The target was thiamine diphosphokinase from Bacillaceae.

Target sequence: MKPVIIAGGSPELSKAHLIRLVESYPGAEVIGVDRGAACAAACGIRMSRALGDFDSVTHMEKLQITQFAEIVEGHPPEKNRTDLELALDSAKGDPLIVTGAGGGRLDHTLSAVFLLEAAPEQTMIEEEHYSAQLLRPGTHKLYSRGHRYVSLIPLNHSAKEVTTTGLQYPLQREALFRSRSLSISNEWAGNGVAEVSFTEGLLIFIESDDAGYGQK

Starting minibinder: SKEEEAEEVIESFLDIVFDYAKEVFNKYDKLSKEDIKKLIEEKKEGGKKAYEKHAKILKEIGSENLEKNLKKLKYHYDKFLSVLDELDKGLN

Co-folded model of the target and the binder:
């Protein structure tokens, strides 16, 4: 199944990041949401779909979206779902790569938590300075997205029997608690491959350019 | 397969008109009104030639979905022309 990139309407989404992300996934389908569609179109990036009400885009931006999106879907606001949620629910791809997902002032960690809890299992967040994915109990092989620092953050109270390889500070059958920082400041130890296994709980695997965001 | 060949023809056409539109958009605010109108007309003529060529190739392939494939090609061509026409109107 081919990758799908969903470009959300976050004001933090830059054209340069979106171009690099699309180049990282040759042949990926691109879906633009709200201002993310305008951003992609301004870059000349082909979209299969552009979703949103588009009330705030300029005439020039509308022409760009029209030209570069195969399908433009104008949706009135739904009471229970955002346009990003609609895109996630309808997208068929592996992986599903979300960028531009934040709502301005919302903490990146909190944004990742809310989005990943509700998203399909193959969903990853890839922003300019961090990436995130949700891990369920089991064994996971993880590959670097190019960020230096790694954090494992329990979504619930704790995660149990956490064992890692491929990280600078390995864990061996440890319990991780949301109120502690045991694994917040980690790094890739080698060639950008890690394995994470655990038996209970939910973990968010975050890598970031900044050691302090998940620690701050 | 013949259907895969038809898809490649449509994708090739899309690459052409997307590149043409991208050039017009990138230069829209950088060229004089006269020069951008000339560029728009040049790209419309190139798009027409590309459309006619790709439609002919689709007919030569003759896949089971020929009618659908020609409609898809025409949809993208008509949209390309419509966008360039709106850009041209915006210069008046």
């Amino acid at each position: 199944m081919k990758p799908v990139i969903i470009a959300g309407g976050s004001p933090e989404l830059s054209k340069a990041h979106l171009i690099r992300l699309v180049e990282s996934y040759p042949g990926a389908e691109v879906i633009g949401v709200d201002r993310g569609a305008a951003c992609a179109a301004a870059c000349g990036i082909r979209m299969s779909r552009a979703l949103g009400d588009f009330d705030s885009v300029t005439h020039m931006e509308k022409l760009q979206i029209t030209q570069f999106a195969e399908i433009v879907e104008g949706h009135p606001p739904e009471k229970n779902r955002t346009d990003l949620e609609l895109a996630l629910d309808s997208a068929k791809g592996d992986p599903l790569i979300v960028t531009g997902a934040g709502g301005g002032r919302l903490d990146h960690t909190l944004s990742a938590v809310f989005l990943l809890e509700a998203a399909p299992e193959q969903t990853m967040i890839e922003e300019e300075h961090y990436s995130a994915q949700l891990l369920r109990p089991g064994t996971h092989k993880l590959y670097s997205r190019g960020h230096r620092y790694v954090s494992l953050i329990p979504l619930n109270h704790s995660a149990k029997e956490v064992t890692t390889t491929g990280l600078q500070y390995p864990l061996q059958r440890e319990a991780l608690f949301r109120s502690r920082s045991l694994s917040i400041s980690n790094e890739w130890a080698g060639n950008g491959v890690a394995e994470v296994s655990f038996t209970e709980g939910l973990l968010i695997f975050i890598e970031s350019d900044d050691a302090g965001y998940g620690q701050k | 397969s013949k259907e895969e060949e038809a898809e490649e023809v449509i994708e090739s056409f899309l690459d052409i008109v997307f590149d043409y539109a991208k050039e017009v958009f990138n230069k829209y605010d950088k060229l004089s009104k006269e020069d951008i109108k000339k560029l728009i007309e040049e790209k419309k003529e190139g798009g027409k030639k590309a459309y006619e060529k790709h439609a002919k190739i689709l007919k030569e392939i003759g896949s089971e979905n020929l009618e659908k494939n020609l409609k898809k090609l025409k949809y993208h061509y008509d949209k390309f022309l419509s966008v360039l026409d709106e850009l041209d109107k915006g210069l008046n």

Every structure and outcome here was a computer prediction, and none came from a lab measurement.

## L87E

The first substitution, L87E, replaced a leucine on the binder's third helix that lay against target M60 and L63. The binder bearing L87E was predicted to engage the target far less tightly than the starting design did. It could not be placed reliably, probably because a charged glutamate suited those greasy side chains poorly. The start remained the working design.

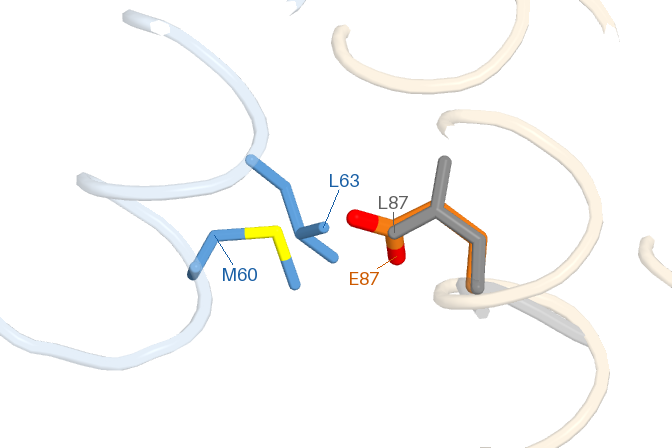
L87E overlaid on the earlier pose, with the old side chain gray, the new one orange, and target M60 and L63 blue. The close-ups each come from a single predicted structure, whose polar contacts are dashed; the discussion ignores those that don't recur across predictions.

## K79N

On the same helix, K79N changed a lysine that touched target T66 and hydrogen-bonded to the backbone of T66 and A69. Honestly, the mutant looked like a big step backward in the prediction. No trustworthy pose emerged, and asparagine was perhaps too short to reach that backbone.

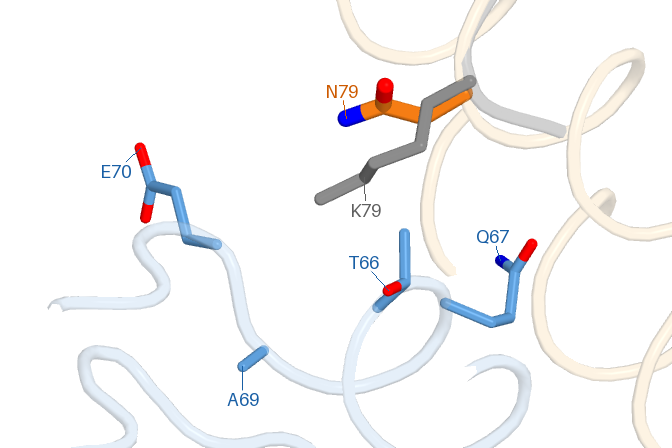
K79N overlaid on the earlier pose, near target T66 and A69.

## F25Y

Over on the first helix, F25Y added a hydroxyl to a ring nestled among target M60, L63, Q64, Q67 and F68. All told, this variant was computed to bind more weakly. The tyrosine kept only M60 and Q64, suggesting that the site had trouble accommodating its polar tip.

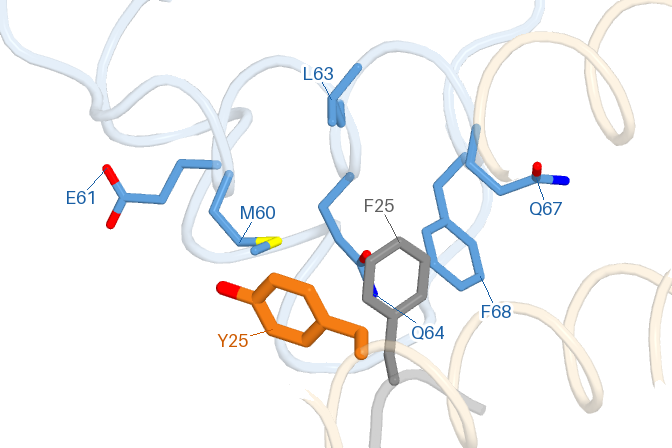
F25Y among target M60, L63, Q64, Q67 and F68.

## K53E

K53E reversed a charge on the second helix, at a position with no lasting target contact. The variant's predicted engagement faded sharply. Its placement became uncertain, a result the contacts did not explain.

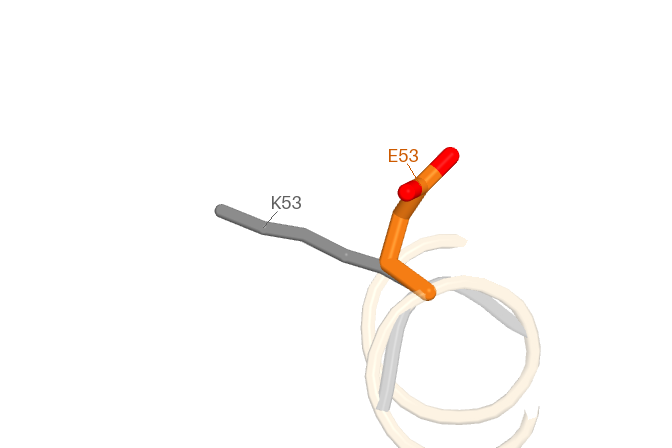
K53E overlaid on the earlier pose, with no target residue close enough to draw.

## V83T

Back on the third helix, V83T replaced a valine resting against target T66 and Q67. The binder bearing V83T was predicted to engage the target more tightly, and it became the working design.

Threonine is about valine's size but carries a hydroxyl. It stayed against Q67 and hydrogen-bonded to it, which plausibly outweighed losing its own contact with T66 and that of binder F18 with Q67.

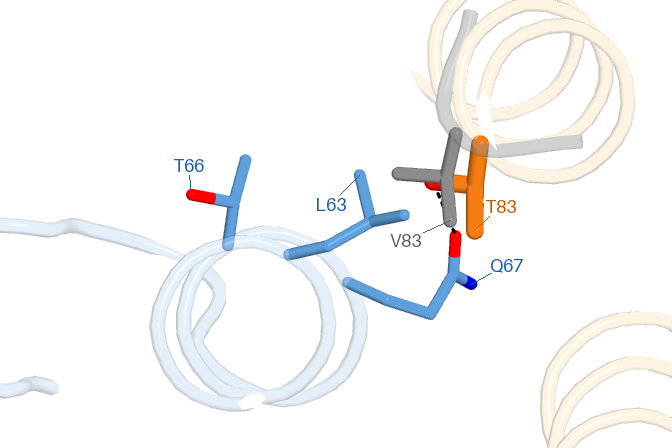
V83T beside target L63, T66 and Q67.

## Y75L

With T83 in place, Y75L removed a third-helix ring that only grazed target E70. Frankly, the prediction looked like a wash. Leucine found no steady partner, but there had apparently been little to lose. The working design kept Y75.

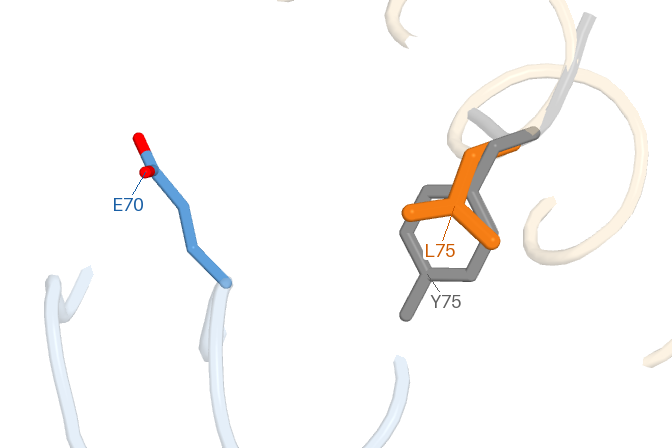
Y75L near target E70.

## Y28D

Y28D exchanged a first-helix tyrosine, which leaned on target M60, for aspartate. Overall, the variant was expected to bind far more weakly. D28 made no lasting contact and the binder shifted position, so the ring's broad surface against methionine had probably helped to seat it.

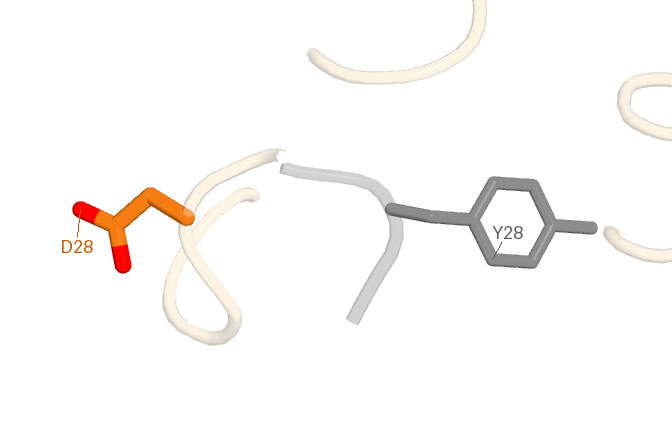
Y28D with the old binder overlaid on the new pose and no target residue close enough to draw.

## L14D and F25L

Two first-helix substitutions came together: L14D, at a leucine touching target R46, and F25L, at the ring set among M60, L63, Q64, Q67 and F68. Modelled engagement fell steeply. There was no dependable pose to inspect. Both substitutions removed nonpolar surface, but this variant alone could not divide the blame.

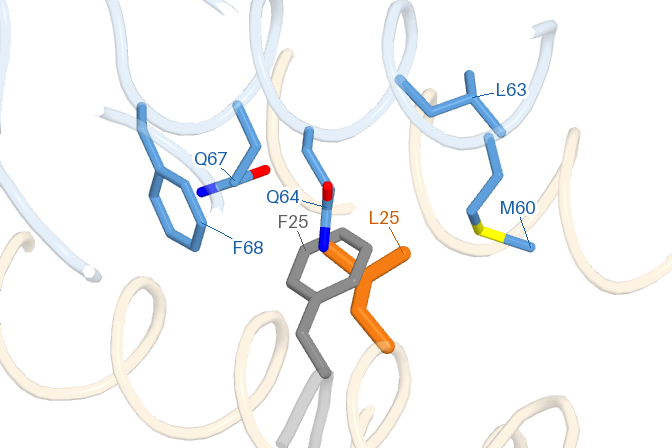
F25L among target M60, L63, Q64, Q67 and F68.

## E11D and L87E

E11D shortened a first-helix glutamate that formed a salt bridge with target R46, while L87E again replaced the leucine on M60 and L63. The binder bearing both was predicted to hold on far less tightly than the working design, and its position was unresolved. L87E had been very damaging alone, so E11D need not have contributed.

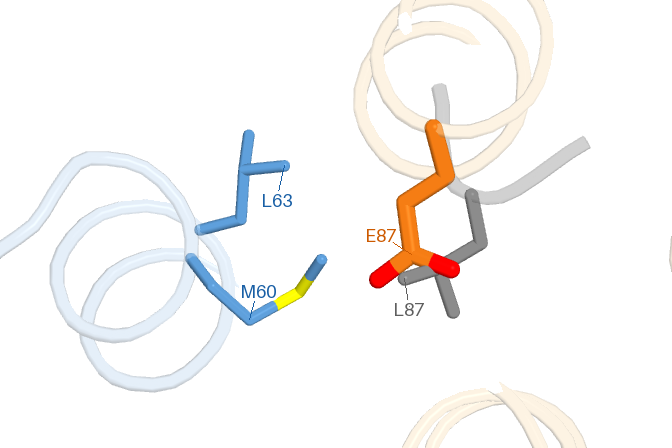
L87E beside target M60 and L63.

## E11K

E11K put a positive charge on the binder's side of that salt bridge with target R46. Honestly, the computed result looked like a draw, and E11 stayed. Lysine merely brushed R46, suggesting that the bridge contributed little, as is common for ion pairs open to water.

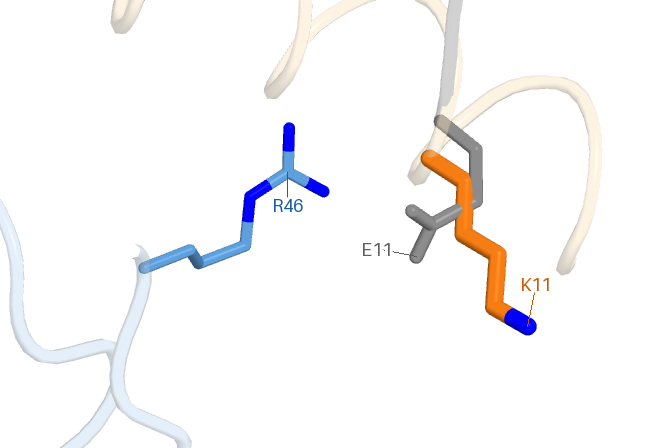
E11K beside target R46.

## F25Y alongside T83

F25Y returned, now in the design carrying T83, where F25 still touched target M60, L63, Q64, Q67 and F68. All told, the variant was predicted to bind much more weakly. Tyrosine kept all those partners but L63, and binder T83 picked up target T66. Such modest changes hardly explained the size of the drop, though burying a hydroxyl may have been costly.

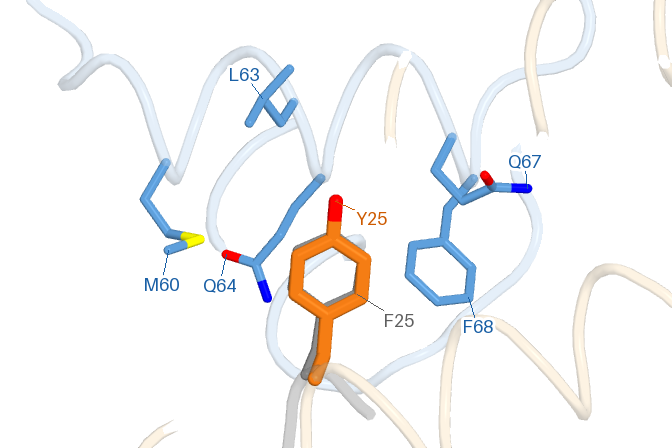
F25Y with target M60, L63, Q64, Q67 and F68.

## F25L

F25L then appeared alone, trading the ring in that same target pocket for a smaller, branched side chain. Predicted engagement faded badly. Leucine reached only Q64 and F68, so being greasy was evidently not enough without phenylalanine's size and shape. This substitution could by itself have accounted for the earlier result with L14D.

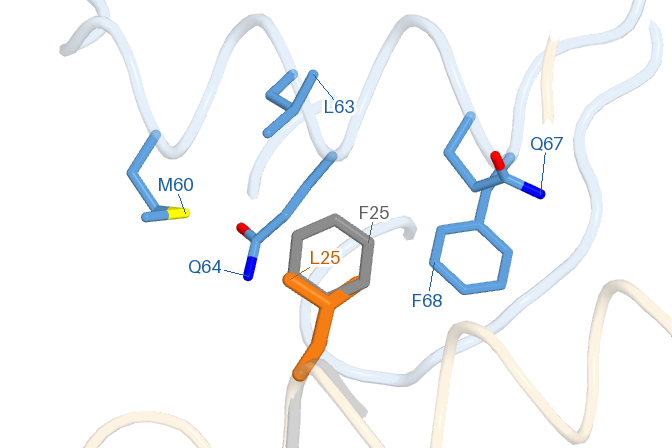
F25L with target M60, L63, Q64, Q67 and F68.

## E86T

On the third helix, E86T replaced a glutamate lying against target L63. The binder bearing E86T was expected to engage about as tightly as the working design, and the substitution was not kept. Threonine also touched L63, so that contact seemed to need neither length nor charge.

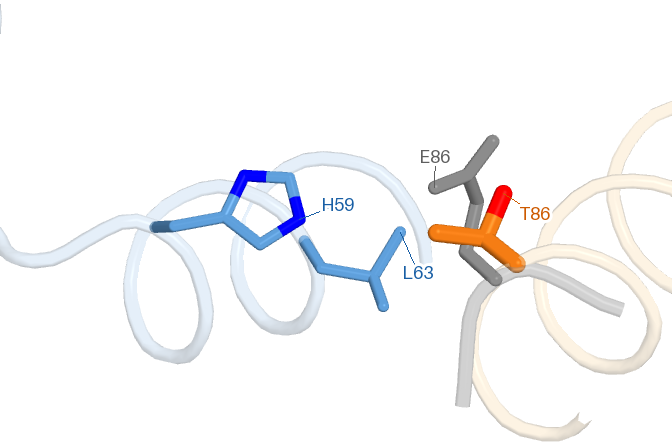
E86T near target H59 and L63.

## F18V and F25V

F18V and F25V removed two first-helix rings, one lying on target R46 and F68, the other filling the pocket between M60 and F68. In the prediction, this mutant looked like a major setback. It had no reliable pose. Valine was probably too small at position 25, as leucine had seemed to be, but the effect of F18V could not be separated out.

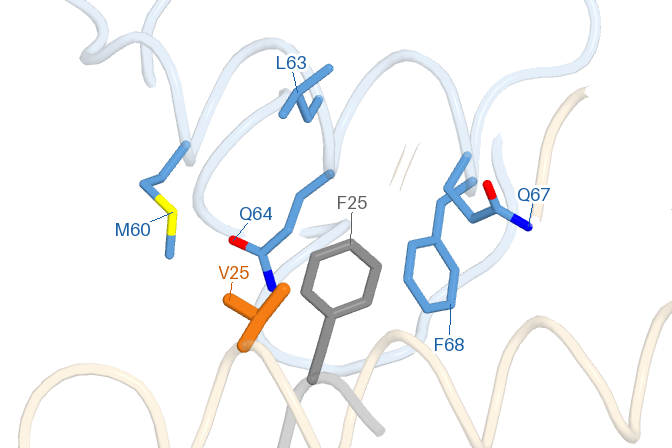
F25V amid target M60, L63, Q64, Q67 and F68.

## Y75A and K79R

On the third helix, Y75A trimmed the ring that skimmed target E70, and K79R replaced the lysine bonded to the backbone of T66 and A69. On balance, the variant was computed to bind more weakly.

Arginine still touched T66 but hydrogen-bonded only to A69. Binder A75 had no steady partner, and binder H76 lost target E70. Arginine's broad tip may have fitted that backbone less well, although neither substitution was tested alone.

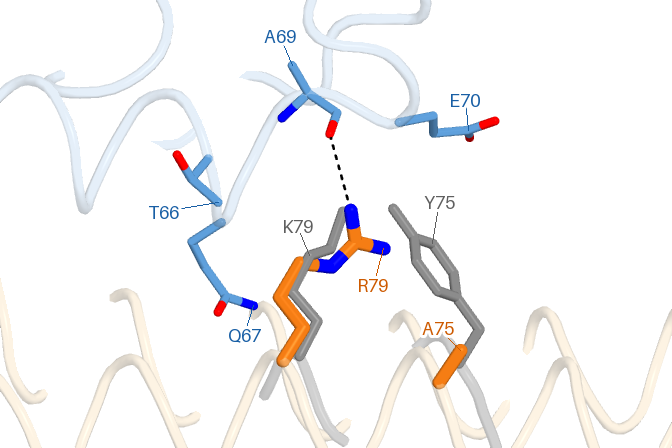
K79R and Y75A near target T66, Q67, A69 and E70.

## A21W

A21W put tryptophan where a small first-helix alanine met target Q67. The variant's engagement was predicted to weaken. Tryptophan reached target L63, Q64, Q67 and F68, while binder F18 gained Q67 and binder T83 gained T66. However, binder F25 lost L63 and Q67, and binder K22 lost target G44. The new ring seemingly won its contacts by crowding out a better-placed neighbor.

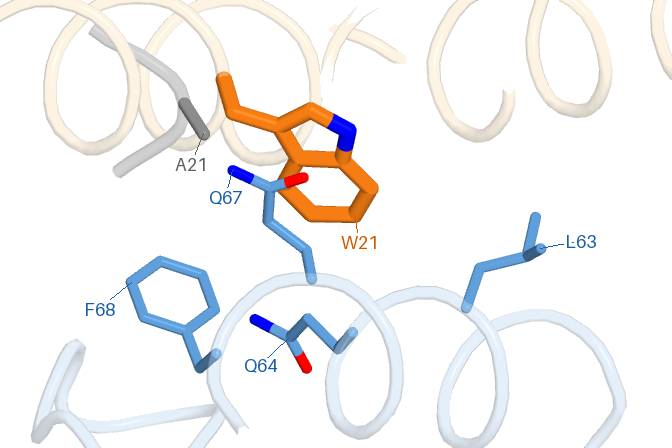
A21W against target L63, Q64, Q67 and F68.

## A21L

A21L placed leucine at that same alanine facing target Q67. The binder bearing it was modelled as engaging far less tightly than the working design. No convincing placement was found. Together with tryptophan, this suggested little spare room, though size alone did not explain why leucine fared worse.

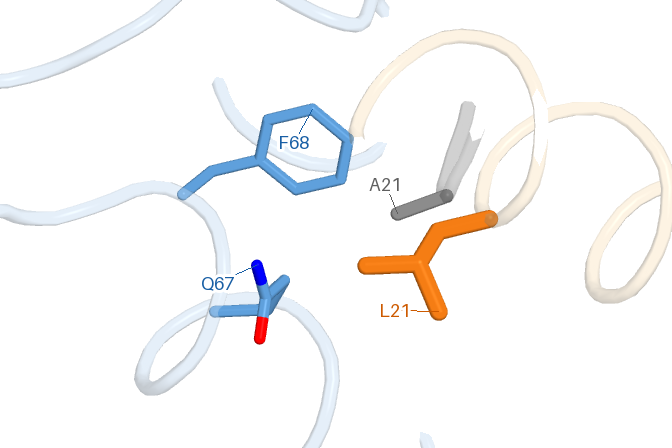
A21L near target Q67 and F68.

## F18N and K22F

F18N replaced the first-helix ring on target R46 and F68, while K22F, one turn along, replaced a lysine touching G44 and F68. Honestly, this mutant looked like an improvement in predicted binding, and both substitutions were kept.

N18 hydrogen-bonded to target Q67 and still touched F68, while F22 lay against C43, G44 and F68. In effect, the ring moved one turn and Q67 gained another polar partner. Either change, or the two together, could have brought the gain.

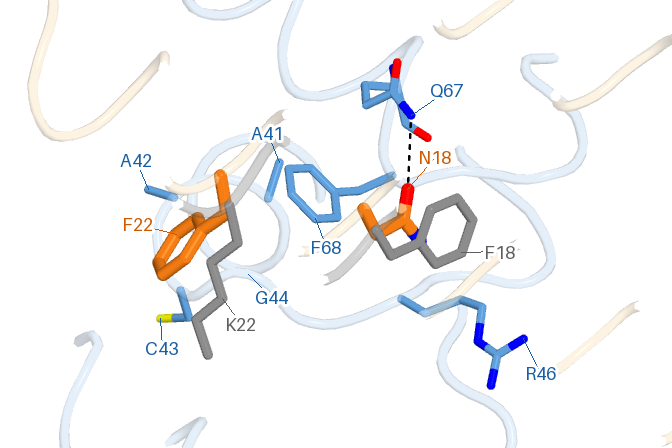
K22F and F18N near target C43, G44, R46, Q67 and F68.

## The design and the target's preferences

The best design carried F18N, K22F and V83T, and was predicted to bind far better than the start, with a confidently modelled interface.

Final sequence: SKEEEAEEVIESFLDIVNDYAFEVFNKYDKLSKEDIKKLIEEKKEGGKKAYEKHAKILKEIGSENLEKNLKKLKYHYDKFLSTLDELDKGLN

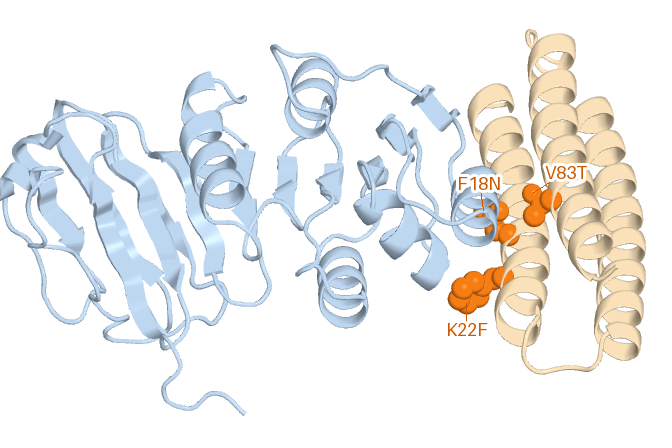
The whole final complex, with the target pale blue, the binder pale orange, and side chains that differ from the start as orange spheres.

So what did the predictions favor? They favored a binder whose first and third helices covered the target's helical stretch from M60 to F68. That meant phenylalanine at binder position 25, with Y28 and L87 supplying nonpolar surface around target M60, and a small alanine at 21. Beside this core, they favored lysine at 79 to reach the target backbone, and threonine at 83 to hydrogen-bond with Q67. Asparagine at 18 and phenylalanine at 22 were favored as a pair.

Binder positions 11, 75 and 86 each tolerated the single substitution tried alone there. The changes to avoid were acidic residues at 28, 87 and, for unclear reasons, 53, along with bulk at 21, a short side chain at 79, and even conservative replacements for F25.